Side-chain replacements in a minibinder against 3-hydroxyanthranilate 3,4-dioxygenase

The target is 3-hydroxyanthranilate 3,4-dioxygenase, represented by this sequence: MQLVNEYWSPKILGEVNSSYVKIFKAKGEFVWHKHENEDEFFLVVKGQLIIKLKSRDITLNEGEFFIVPKNTDHMPYAKEEAHALLFELKQVINTGETTSEKTVENPEWL

The starting design is a minibinder of 67 residues: SEDDDERLVRLPPEAGRKFVNKFRAFLDGKATARELVEVLEEAIRDSDNPEPLEALLEVFRQMAERD

Modelled complex:
């Protein structure tokens, strides 16, 4: 993962139809956000990612995936560095409705 | 007790581990996209819920054709 240097900074691996496959590194807390109209697929490839929901936390270990439903507030969290795949529509902005310094509007291709 | 537990899916144990290991090697430049396709196909064959993984597989198949 030398080509992914920043936490919470998705890079595009490829595209199919109207969706991207992206990869990112996680450590610490992202931000609470939601995507009103888009589901978001997370699959963990290294470490552990916790997807915090308002109702409970979803713990993803290596090889596990979870789909955050559209219009669902969530905050990804990793105690130690984790690597995860995202699969989502091309229009999705990582921070959704939330204004943040972590916003990546035009992710780079890997 | 809520419906959101139904969205947590595990890859088949051995095939999932092979995929994860191969994917990390691919990102480090130590494996090819074609090798990644092969192990993901194995994981999908053993999966009870393959449809989200089929879309991911197509992305990697396109990458392998550029090699």

All structures and effects described here come from computational prediction of the binding interface, and none has been measured.

The first variant, A55P in helix 3 of the binder, is predicted to bind more tightly than the starting design. Proline lies against target Phe87, as alanine did. Nearby, binder Pro52 gains contact with target Ile67, while binder Asp4 and Leu27 lose target Phe66 and Ile23, respectively. The rigid, nonpolar ring may help seat this part of the helix on a hydrophobic surface. The variant becomes the running best.

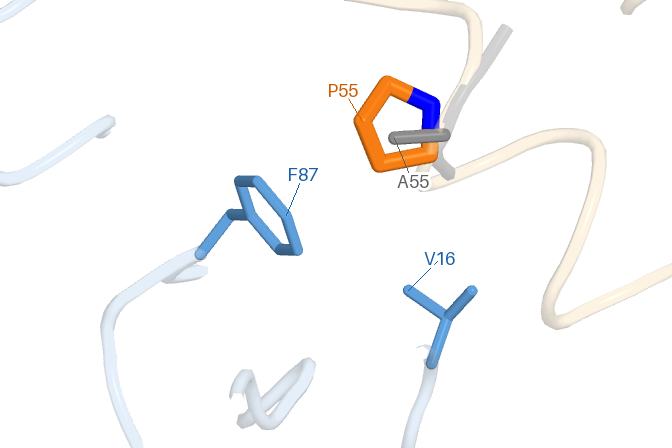
A55P beside target Val16 and Phe87, with the old side chain in gray, the new one in orange and target residues in blue. Dashes in these pictures mark polar contacts in a single prediction; some don't hold up in repeat predictions, and the text doesn't count them.

V59M, further along helix 3, leaves predicted affinity about the same. Valine touches target Gly14, Glu15, Val16 and Val21, whereas the longer methionine reaches Leu13 but gives up Glu15 and Val16. The gain and losses plausibly cancel, and Val59 stays.

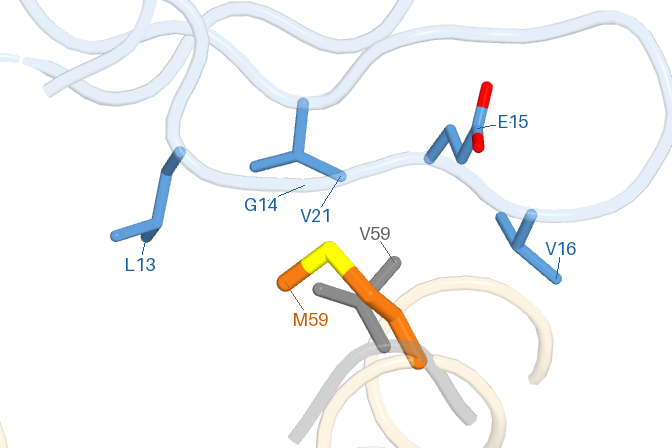
V59M with target Leu13, Gly14, Glu15, Val16 and Val21.

With R10Y, in the binder's N-terminal loop, predicted affinity falls. Arginine rests against target Glu64 and forms a salt bridge with it, which an uncharged tyrosine cannot do. Loss of that pairing is a likely cause, although the variant cannot be placed reliably enough to show what tyrosine does instead. Arg10 is retained.

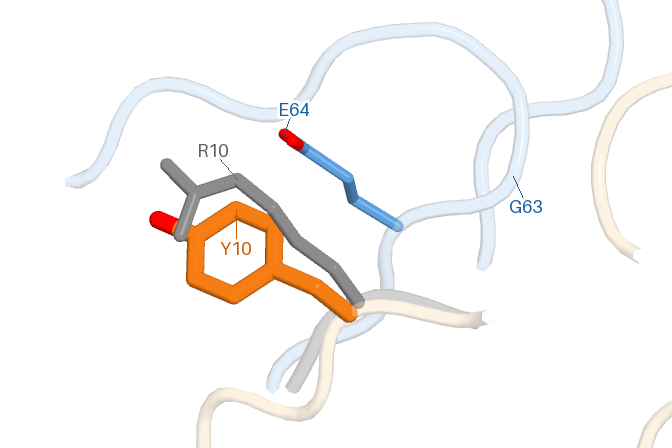
R10Y with target Gly63 and Glu64.

Predicted affinity rises with F23H in helix 1. Phenylalanine contacts target Leu13, Ile23, Val45 and Leu85, and histidine keeps only the latter two. The contacts alone do not explain the improvement, though a smaller or more polar side chain may be easier to accommodate here. His23 joins the running best.

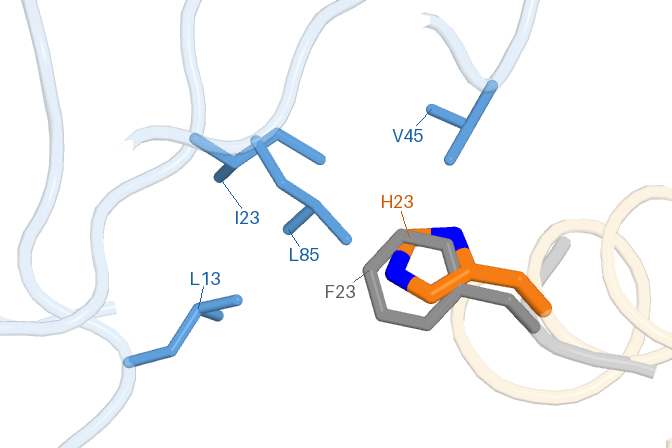
F23H among target Leu13, Ile23, Val45 and Leu85.

The loop replacement L8V is predicted to bind far more tightly and is carried forward. Leucine only grazes target Ile58, Thr59, Leu60, Phe65 and Phe66, while valine settles against Leu60 and Glu64. A shorter side chain may let the loop fit better along the target strand, where the neighbouring binder Val9 makes a backbone hydrogen bond with target Phe65.

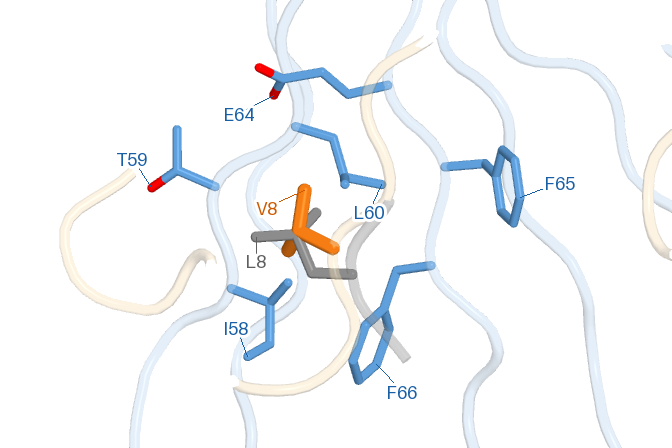
L8V with target Ile58, Thr59, Leu60, Glu64, Phe65 and Phe66.

F60V, in helix 3, causes a large fall in predicted affinity. Phenylalanine makes only slight contact with target Leu13 and Leu85. Valine has no consistent target contact, and binder Leu56 also loses target Phe41. Since so little direct contact is at stake, the large ring may act mainly by supporting the binder's own packing and positioning its neighbours. The running best keeps Phe60.

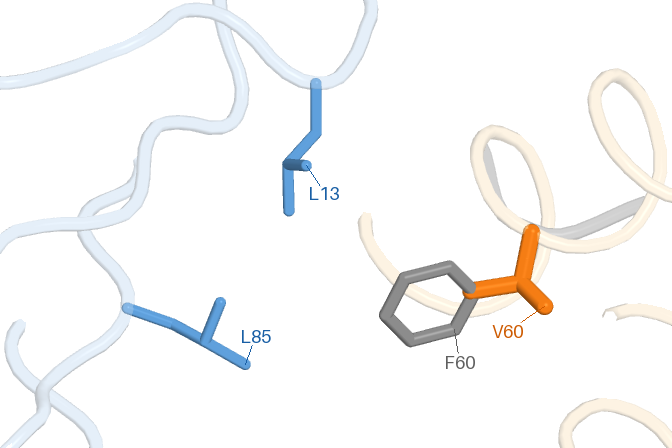
F60V with target Leu13 and Leu85.

H23T changes position 23 of helix 1 again, and predicted affinity rises. Threonine keeps histidine's contact with target Val45 but loses Leu85. Elsewhere, binder Leu11, Phe19 and Arg24 gain packing against target Phe65, Leu43 and Val45, respectively. Together with F23H, this suggests that less bulk here lets the surrounding residues lie closer to the target. Thr23 is adopted.

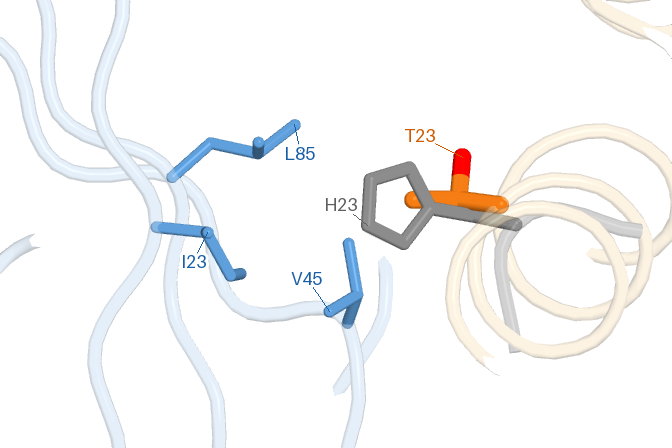
H23T with target Ile23, Val45 and Leu85.

E6G, in the N-terminal loop, makes no appreciable difference to predicted affinity. Glutamate has no lasting contact with the target, whereas the glycine backbone forms a hydrogen bond to target Arg56. Binder Asp5 also gains contact with target Leu53 and a hydrogen bond to target Ser55. The added flexibility of glycine may offset these gains, and the variant is set aside.

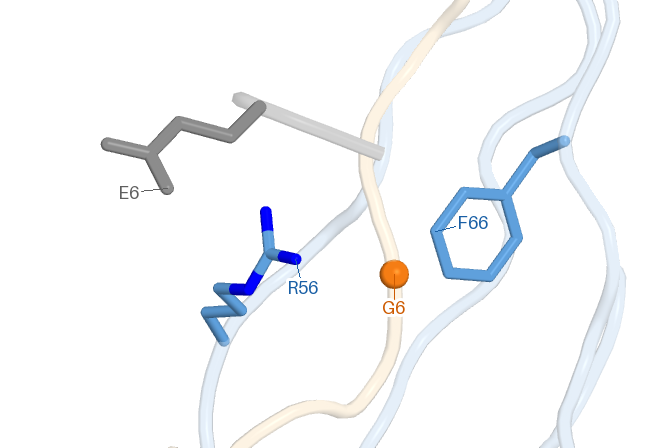
E6G with target Arg56 and Phe66, the old binder superimposed on the new pose.

The variant L11I, in the same loop, is predicted to bind more weakly. Both residues make a backbone hydrogen bond with target Gly63, but isoleucine loses leucine's packing against Gly63 and Phe65. The two are similar in size and hydrophobicity, so shape probably matters, with isoleucine branching closer to the backbone. Leu11 remains.

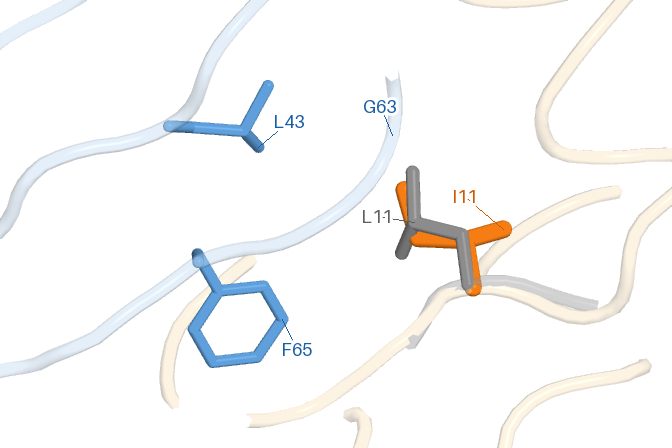
L11I with target Leu43, Gly63 and Phe65.

Predicted affinity holds steady with E58A in helix 3. Glutamate lies against target Val16, which alanine scarcely reaches, and contact with target Phe41 passes from binder Pro52 and Leu56 to binder Leu53. The glutamate contact appears dispensable, but the running best is unchanged.

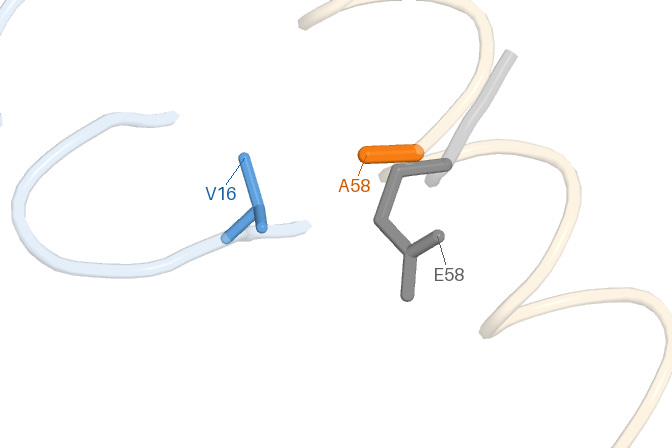
E58A beside target Val16.

D5L, near the binder's N-terminus, is predicted to bind about as tightly as the running best. Aspartate brushes target Arg56 and Phe66, while leucine rests on target Pro69. This nonpolar contact seems to offer little by itself, and the variant is not kept.

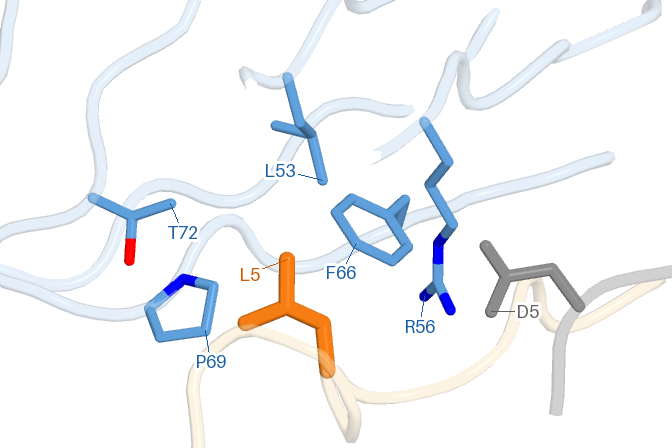
D5L with target Leu53, Arg56, Phe66, Pro69 and Thr72, the old binder superimposed on the new pose.

D5S+L11F+Q62G combines two loop replacements with one in helix 3, and predicted affinity falls sharply. Ser5 and Gly62 make no stable target contact, where Asp5 lightly touched target Arg56 and Phe66, and Gln62 grazed target Glu15. Phe11 loses the backbone hydrogen bond to target Gly63 and the packing against Phe65. Binder Arg24 and Leu56 also lose packing against target Val45 and Phe41, respectively. Position 11 is a reasonable suspect given L11I, but glycine can also destabilize a helix, and the effects cannot be separated. None of the three is carried forward.

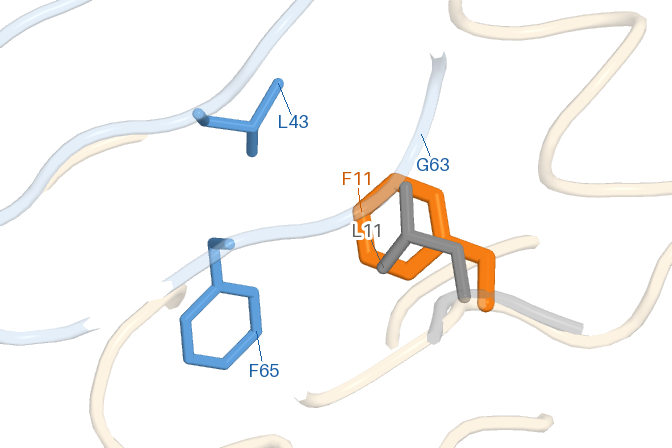
L11F with target Leu43, Gly63 and Phe65.

The loop replacement V8A leaves predicted affinity essentially unchanged. Alanine only skims target Leu60, Glu64 and their neighbours, and binder Arg10 loses its salt bridge with Glu64. In helix 3, binder Leu53 takes over target Phe41 from Leu56, which gains target Leu85. Because alanine does about as well as valine, the earlier benefit of L8V may owe more to removing leucine's bulk than to valine's own contacts. Val8 is retained.

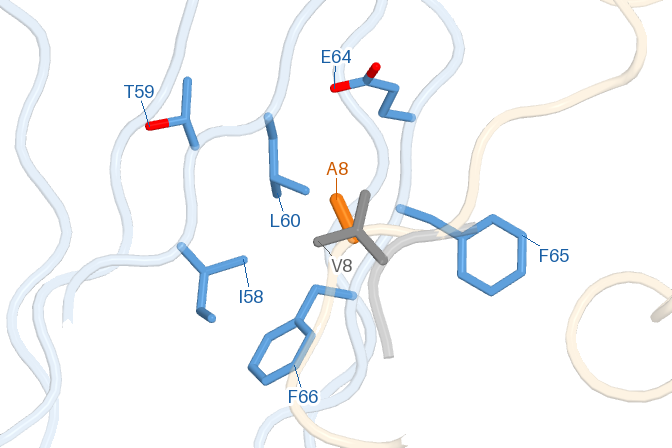
V8A with target Ile58, Thr59, Leu60, Glu64, Phe65 and Phe66.

With L11D in the loop, the binder is predicted to bind much more weakly. Leucine's backbone hydrogen bond to target Gly63 and its packing against Gly63 and Phe65 disappear, and the aspartate sits close to target Glu64. Repulsion between the two negative charges probably compounds the loss of nonpolar contact. The variant is discarded.

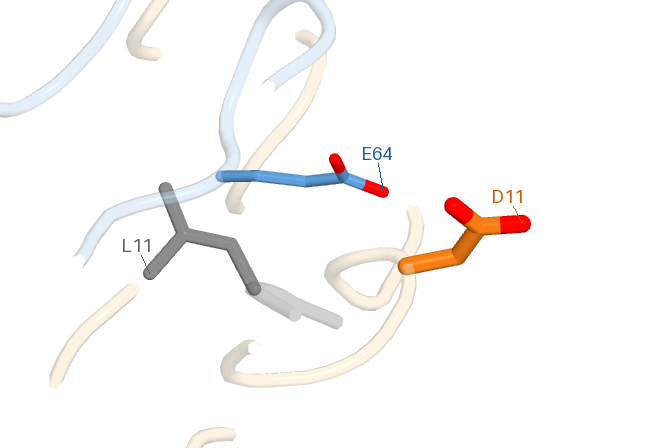
L11D near target Glu64, the old binder superimposed on the new pose.

For D5L+E6G+M63R, predicted affinity rises. In the loop, Leu5 lies against target Leu53, Phe66 and Pro69, replacing aspartate's faint contacts, and Gly6 lightly touches target Arg56 and Phe66, where glutamate had no steady partner. In helix 3, Met63 only grazed target Leu13, whereas Arg63 donates hydrogen bonds to the backbone of target Leu13 and Leu110. Binder Val59 also gains target Leu13, and binder Gln62 bonds to the backbone of target Glu15. D5L and E6G were each neutral alone, so the gain may come from Arg63 or from replacements acting together. All three enter the running best.

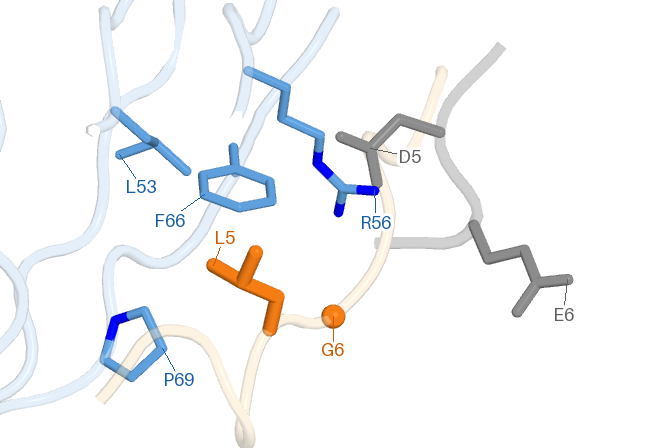
D5L+E6G with target Leu53, Arg56, Phe66 and Pro69, the old binder superimposed on the new pose.

L56R, in helix 3, brings a steep fall in predicted affinity. Leucine sits against target Val21 and Phe41, on a hydrophobic face of the strands. The variant yields no trustworthy pose, so the contacts of arginine are unknown, but burying a long, charged side chain there would probably be costly. Leu56 stays.

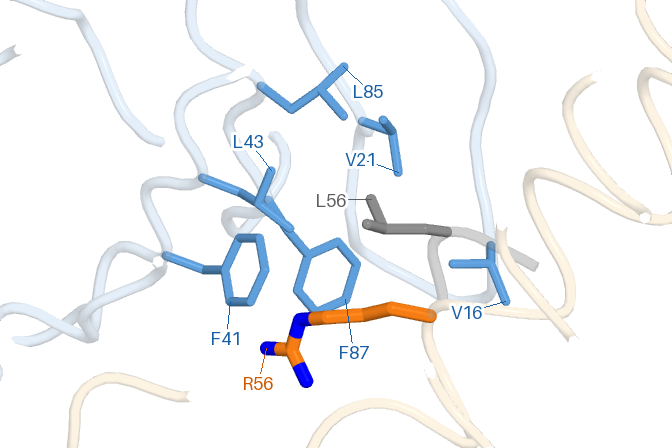
L56R with target Val16, Val21, Phe41, Leu43, Leu85 and Phe87, the variant superimposed on the earlier design's pose.

The best design overall carries D5L+E6G+L8V+F23T+A55P+M63R. It is predicted to bind far more tightly than the starting design, and its interface is modelled with confidence. Its sequence is: SEDDLGRVVRLPPEAGRKFVNKTRAFLDGKATARELVEVLEEAIRDSDNPEPLEPLLEVFRQRAERD

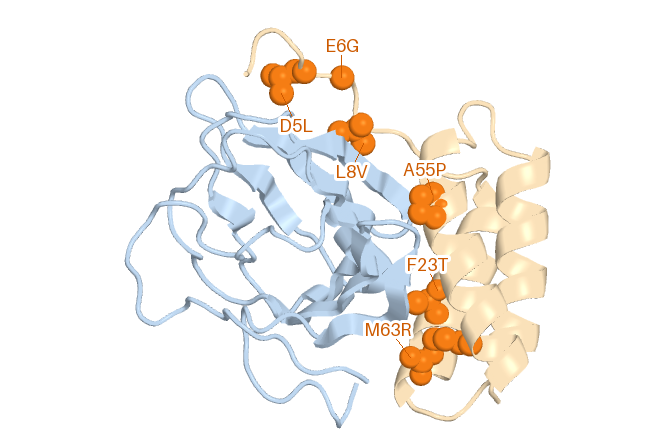
The final complex, with the target in pale blue, the binder in pale orange and the side chains that differ from the start as orange spheres.

The predictions favor a binder that lays a loop along target Gly63 to Phe65 and covers the hydrophobic face of the strands with two helices. In the loop, binder Val9 and Leu11 supply the backbone pairing. Position 11 prefers leucine to isoleucine and especially to aspartate, position 10 prefers arginine to tyrosine opposite target Glu64, and position 8 suits a small nonpolar residue such as valine or alanine. In helix 1, threonine at position 23 fares better than either aromatic residue, with binder Phe19, Val20, Arg24 and Leu27 providing the surrounding contacts.

In helix 3, the predictions favor proline at position 55 against target Phe87, leucine at 56 against target Val21 and Phe41, and the large ring of Phe60, while positions 58 and 59 tolerate alanine and methionine, respectively. Arg63, bonding to the target backbone, is favored in combination with Leu5 and Gly6. The changes to avoid are a negative charge at binder position 11, arginine at 56, loss of the positive charge at 10, a small side chain at 60, and excess bulk at 8 or 23.